A binder to this site on the SET domain-containing protein-lysine N-methyltransferase from Mesorhizobium sp. faced a mixed surface. Hydrophobic side chains lay among charged ones, on strands bordered by largely acidic loops, so covering the greasy parts risked burying polar groups without partners. The binder was a 115-residue nanobody. All structures and outcomes described here were computed rather than measured.

Target sequence: MTDRIFDRCNAVYVKNVRCKGRGVFANVPFKVGDVIDRAPTWAFEGDEATILNRTGLIEYYFVRDDLQREGNNRVVGYVVFGFISLVNHSSNPNAETIWTDGEAGAWASIVAIKDIMVDEEITHRYKNIPDYPSKVKFIE

Starting nanobody: QVQLQESGGGLVQAGGSLRLSCAASGSGVRINIMTWYRQAPGKQREWVATMFTNIENDYASSVEGRFTLSRDNAKNTVYLQMNSLKPEDTAVYYCNLLYNGKSYWGQGTQVTVSS

Predicted complex (target, then binder):
């Protein structure tokens, strides 16, 4: 069989974190630069954002700071269908969420920026976008 | 500070092969995520393939089975082996490195496939 891939090893797991809801934890060690999770996205624009901001989804969607400043940019944010959406924020994170392209558009990847031990919680930092509502943040 | 240098482009007949290289240089730079794009005249830039450190590489359906990514960590270089080339593969090929939260681009290398 030629279908062995890293994510088939259940590289992360989910459990409750006191006062933060669910969190994502390492089930294997990661080295700096390793992809922890990669997930497809669903992009939405300003009209949809107005509706989504009135729902609980406001706490889970992401904004790409690399696209918000372009003229006629209609994409406002992304729903990420993967463990990345459950990763808690930290002011001193061990990971960073980045955008990668794929066949059907943008994918979000979360990448280790420190060595991460088994059972360590995976965290990333909220990125502010000057023109985006401040409510689009993860709990620190 | 980080620089990317593509090479290996050229003119080739349909059915032929080329190997593109993308060499990364700069203090402490490592290849974590390297992506190839291509852009034909008058067209939008198209994603081709992405190499990761620890997960399976990803390929556009138009090139899967014909193009193969590989790396030489000692040379800090990623290769794109392009086999069974078609005129539709004619484009300027660019590499992109995602490193320390920033995106770096090479200058591109021309691939021309004649029928």
């Amino acid at each position: 069989m030629t279908d062995r891939i890293f994510d088939r090893c259940n590289a992360v797991y989910v459990k409750n974190v006191r006062c933060k809801g669910r969190g994502v934890f390492a089930n294997v060690p990661f080295k700096v630069g390793d992809v922890i999770d990669r997930a497809p996205t669903w992009a939405f624009e300003g009209d949809e954002a107005t509706i989504l901001n009135r729902t609980g989804l406001i706490e889970y969607y992401f904004v790409r700071d690399d696209l918000q400043r372009e003229g006629n940019n209609r994409v406002v944010g992304y729903v990420v269908f993967g463990f990345i959406s459950l990763v808690n924020h930290s002011s001193n994170p061990n990971a960073e969420t980045i955008w990668t392209d794929g066949e059907a558009g943008a994918w979000a990847s979360i990448v280790a920026i420190k060595d991460i031990m088994v059972d360590e919680e995976i965290t990333h930092r909220y990125k502010n976008i000057p023109d985006y509502p401040s409510k689009v943040k993860f709990i620190e | 500070q980080v620089q990317l240098q593509e090479s290996g482009g050229g003119l080739v007949q349909a059915g032929g092969s080329l190997r593109l290289s993308c060499a990364a240089s700069g203090s402490g730079v490592r290849i974590n995520i390297m992506t190839w794009y291509r852009q034909a005249p008058g067209k939008q830039r198209e994603w081709v393939a992405t190499m990761f450190t620890n997960i399976e590489n990803d390929y556009a359906s138009s090139v899967e089975g014909r193009f193969t990514l590989s790396r030489d960590n000692a040379k800090n270089t990623v290769y794109l082996q392009m086999n069974s080339l078609k005129p539709e593969d004619t484009a300027v090929y660019y590499c992109n490195l995602l490193y320390n939260g920033k995106s770096y681009w090479g200058q591109g290398t021309q691939v021309t496939v004649s029928s």

Numbering runs sequentially along each chain and follows no antibody scheme. In the starting model, CDR2 lay against target G33, D34, V35 and R38, while framework residues Y37, W47 and S61 met the target loop from D101 to E103.

The first design combined I33L, T53Q and N54R. In CDR1, I33 had rested on target I98 and T100. In CDR2, T53 had hydrogen-bonded to the backbone of target G33, and N54 to that of V35, while also touching D34. Predicted binding deteriorated sharply. The variant could not be placed reliably, so no new contacts could be read and no single replacement blamed.

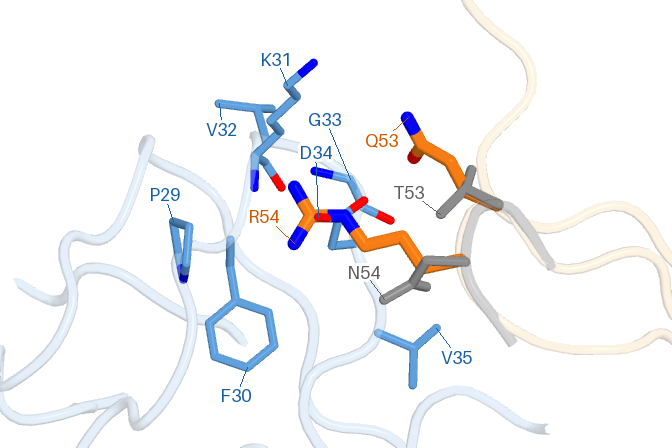
N54R and T53Q are laid onto the earlier pose near target G33, D34 and V35, with old side chains gray, new ones orange and target residues blue. Each close-up shows one of several predicted models, with close polar atoms joined by dashes; the discussion ignores those that don't recur across predictions.

N54V alone was then tried on the starting nanobody, changing the residue that lay against target D34 and bonded to the V35 backbone. With valine introduced, binding was expected to weaken greatly. No dependable pose emerged. Valine branches close to the backbone and has no polar group, so it probably could not reproduce the asparagine's fit or bonding.

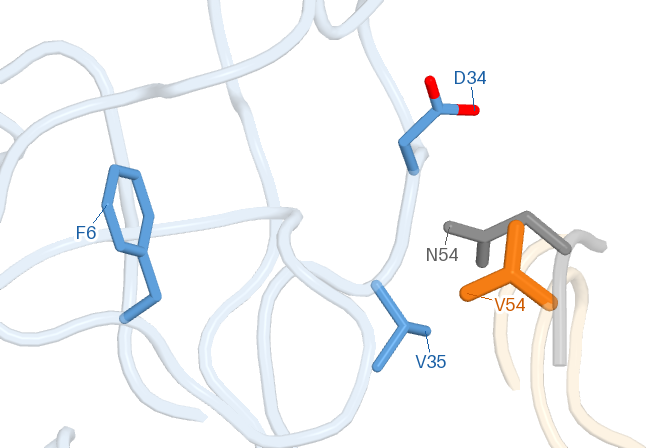
N54V is shown beside target F6, D34 and V35.

The next design paired I33L with T53P, altering the contact with target I98 and T100 and the hydrogen bond to target G33. In this variant, the modelled interaction was greatly weakened. Its placement was too uncertain to explain why, and the starting nanobody remained the working design.

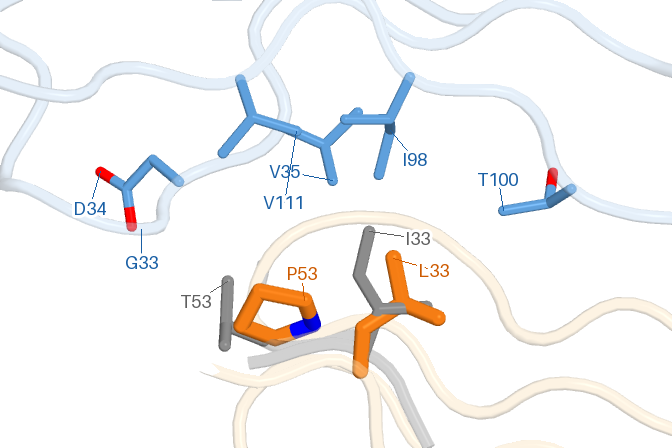
I33L and T53P are shown with target G33, V35, I98 and T100.

T53P was also combined with L98Q in CDR3. T53 had bonded to target G33, whereas L98 had only grazed target I98, W99 and T100. In this model, the pair appeared to leave the nanobody better at binding, and it became the working design. P53 settled against target V35, and Q98 against target I98. The longer, polar glutamine may have suited this strand better, although its effect was not isolated. Since proline was tolerated here, suspicion for the preceding loss shifted toward I33L.

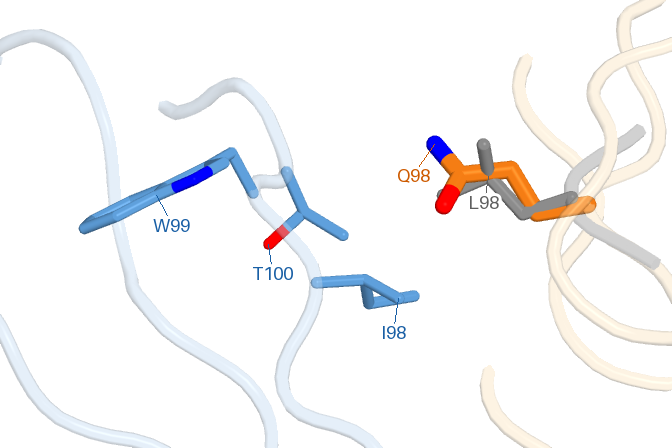
L98Q is shown next to target I98, W99 and T100.

N32Y and I33V came next, together with the reversion P53T. Binder N32 had hydrogen-bonded to the backbone of target G33, while I33 and P53 both lay against target V35. The takeaway was that predicted binding improved, and all three were carried forward. Y32 covered target V32 and G33, V33 met target I98, and T53 regained its bond to target G33. Elsewhere, binder W47 bonded to the backbone of target D101, and binder F52 and Q98 reached target T100 and D66, respectively. The replacements together seemed to seat the whole face more closely.

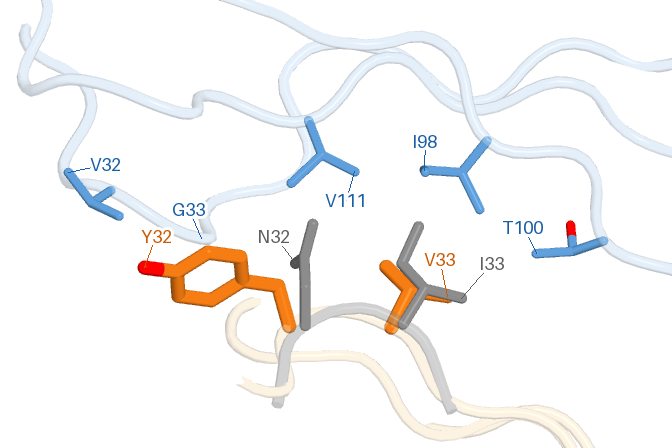
I33V and N32Y are shown near target V32, G33 and I98, with the old binder laid onto the new pose.

Y32F removed the hydroxyl from the ring covering target V32 and G33. With this replacement, binding was expected to stay about the same, and Y32 was retained. Phenylalanine kept both contacts and added target V111, suggesting that the hydroxyl contributed little.

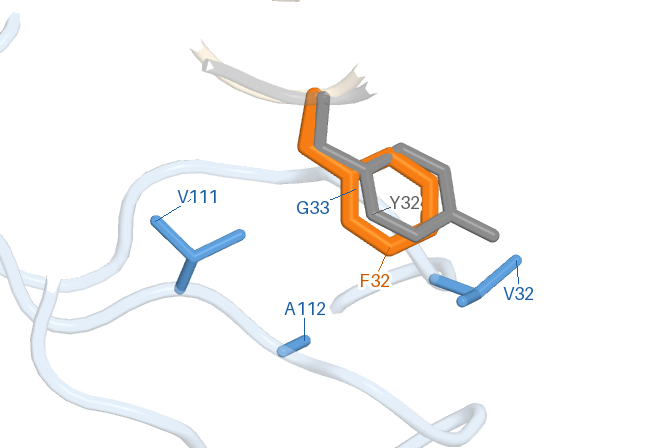
Y32F is shown with target V32, G33 and V111.

N54Y and D58Y replaced two polar CDR2 residues, one bonded to the backbone of target V35 and the other in a salt bridge with target R38. In this variant, the predicted interaction was much weaker. Y54 lay against target G33, Y58 touched R38 without pairing its charge, and binder T53 and F52 lost hold of target G33 and T100, respectively. Aromatic bulk apparently could not substitute for the polar links, and the working design stood.

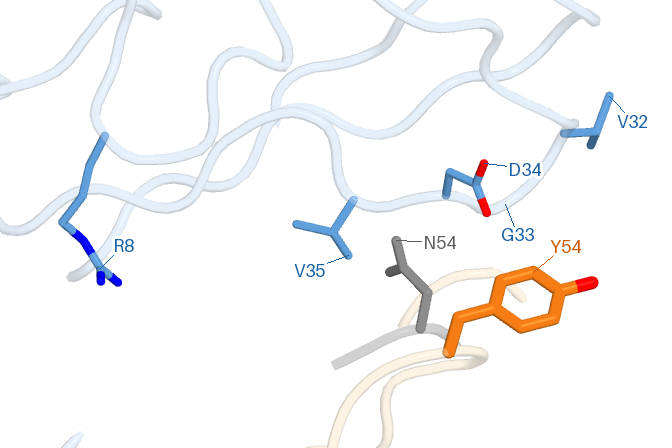
N54Y is shown beside target G33, D34 and V35.

Another design joined Y32R with N54S, changing the ring over target V32 and G33 and the amide against target D34 and V35. In this model, the nanobody appeared worse at binding, and neither replacement was kept. R32 formed a salt bridge with target E96 and touched G33, V111 and I113, but left V32. S54 retained the bond to target V35 without packing against it, while binder T53 lost its bond to target G33. The new charge pair may not have repaid the looser CDR2 fit.

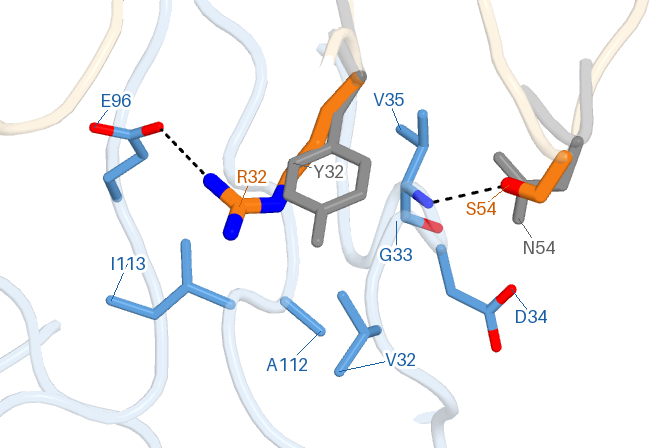
Y32R and N54S are shown with target G33, D34, V35, E96 and I113.

Y99K changed a CDR3 residue that had only brushed target E96. Predicted binding improved, and K99 entered the working design. Lysine also made little contact with E96, so the contacts did not explain the gain. Longer-range attraction to the acidic surface was one possibility.

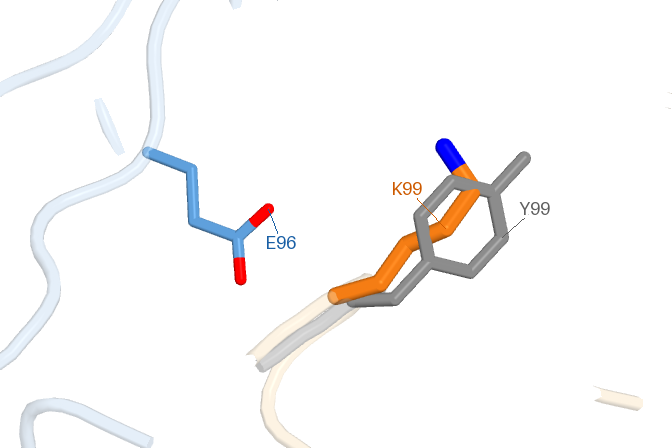
Y99K is shown near target E96.

Q98N shortened a side chain that by then lay against target D66 and I98 and hydrogen-bonded to the W99 backbone. With asparagine introduced, binding was expected to hold steady, and Q98 stayed. N98 kept only the contact with target I98, which suggested that the other links were dispensable.

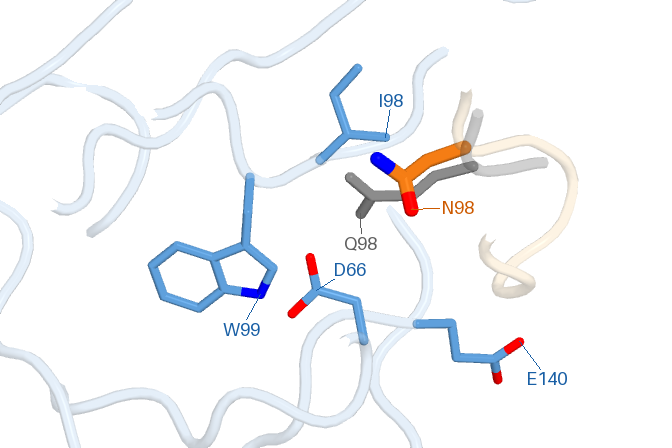
Q98N is shown with target D66, I98 and W99.

Y32A, T53P and Q98Y were made together. Y32 had covered target V32 and G33, T53 had bonded to G33, and Q98 had engaged target D66, I98 and W99. The computed interaction was greatly weakened, and the design was dropped. In a shifted pose, A32 touched only target G33, P53 made scant contact, and Y98 kept its neighbours but lost the hydrogen bond. Reduced packing and lost backbone bonds may both have contributed.

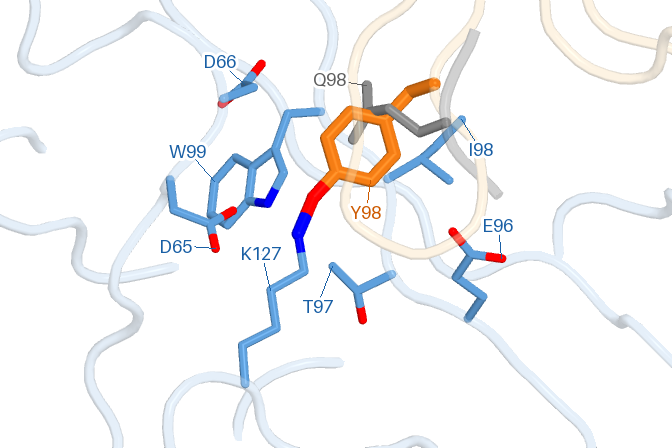
Q98Y is shown among target D66, E96, I98 and W99.

The following design combined Y32G, D58G and G101H. The old residues had supplied, respectively, the ring on target V32 and G33, the salt bridge to target R38 and a backbone hydrogen bond to target E96. In this model, the set appeared to leave a poorer binder, and it was not adopted. The pose moved, and neither new glycine held a stable contact. H101 kept the E96 bond and reached target R125 and K127, probably too little to offset two lost side chains.

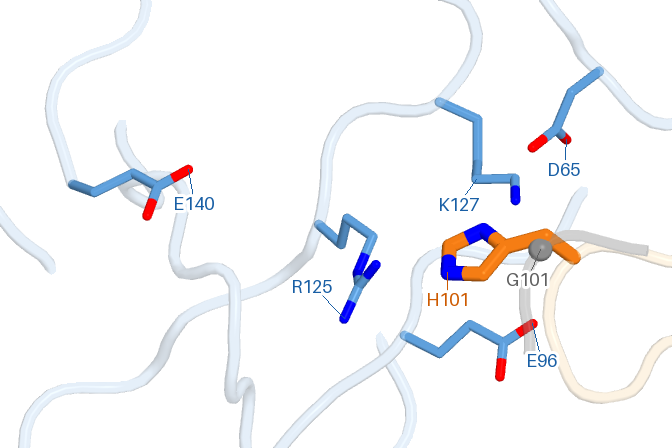
G101H is shown with target E96, R125 and K127.

K99R exchanged one positive side chain for another at the fringe of target E96. The takeaway was that predicted binding held steady, so K99 remained. Arginine likewise only skimmed E96, consistent with charge mattering more than shape here.

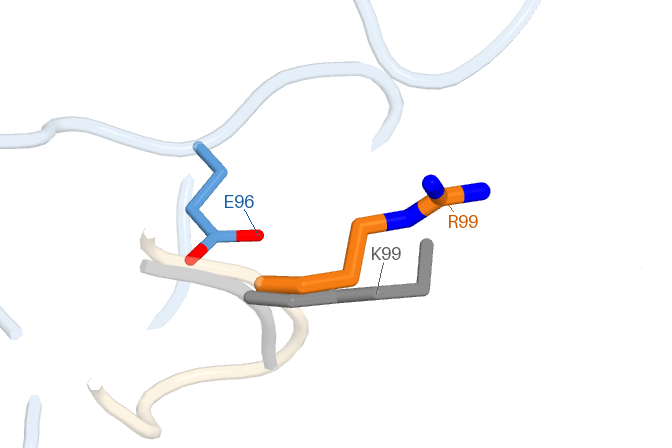
K99R is shown near target E96.

Y32L and G101R altered the ring on target V32 and G33 and the glycine whose backbone bonded to target E96. With both introduced, binding was expected to weaken, and the working design was unchanged. L32 touched target G33 and V111 but not V32. R101 kept its backbone bond and met target R125 and K127, while binder W47 lost contact with target E103. Either the missing ring or the crowding of positive charges could have been responsible.

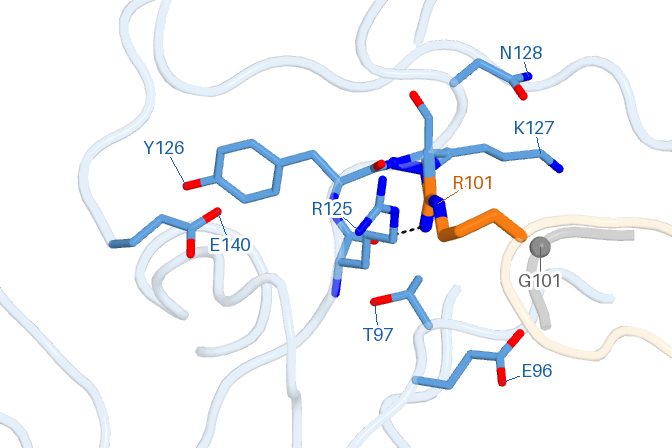
G101R is shown beside target E96, R125 and K127.

N54V was tried again, now in the working design, where N54 still touched target D34 and bonded to the V35 backbone. In this variant, the predicted interaction was severely weakened, and N54 was retained. Once more no reliable pose was found, suggesting that the gains elsewhere could not make up for this asparagine.

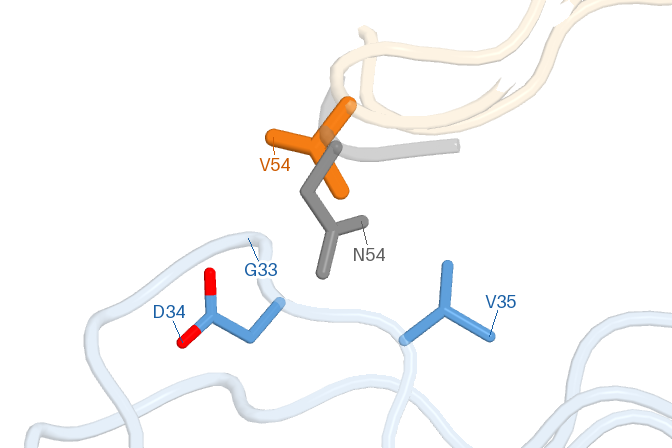
N54V is shown with target G33, D34 and V35.

The best design overall carried N32Y, I33V, L98Q and Y99K. It was predicted to bind far better than the starting nanobody, with moderate confidence in the modelled interface.

Final sequence: QVQLQESGGGLVQAGGSLRLSCAASGSGVRIYVMTWYRQAPGKQREWVATMFTNIENDYASSVEGRFTLSRDNAKNTVYLQMNSLKPEDTAVYYCNLQKNGKSYWGQGTQVTVSS

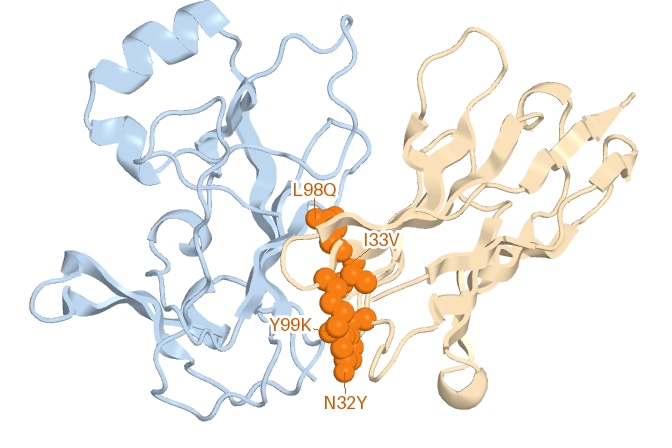
The whole final complex is shown with the target pale blue, the binder pale orange and the side chains that differ from the start as orange spheres.

Taken together, the predictions favored a binder that kept its polar CDR2 links. The clearest was N54 on the backbone of target V35. D58 opposite target R38 and T53 at target G33 were supported only by combined replacements, and proline was once tolerated at 53. Binder F52 and I55 packed around target V35, and framework Y37, W47 and S61 held the target's D101 to E103 loop, though none of these was varied.

The predictions also favored an aromatic ring at binder position 32 over target V32 and G33, accompanied by valine at 33, an amide side chain at 98 against target I98, and a positive charge at 99 near target E96. They argued most directly against valine at binder position 54. Designs with other replacements there, leucine at 33, a non-aromatic substitute for Y32, no acid at 58, tyrosine at 98 or a large side chain at 101 also fared worse, but always alongside other changes.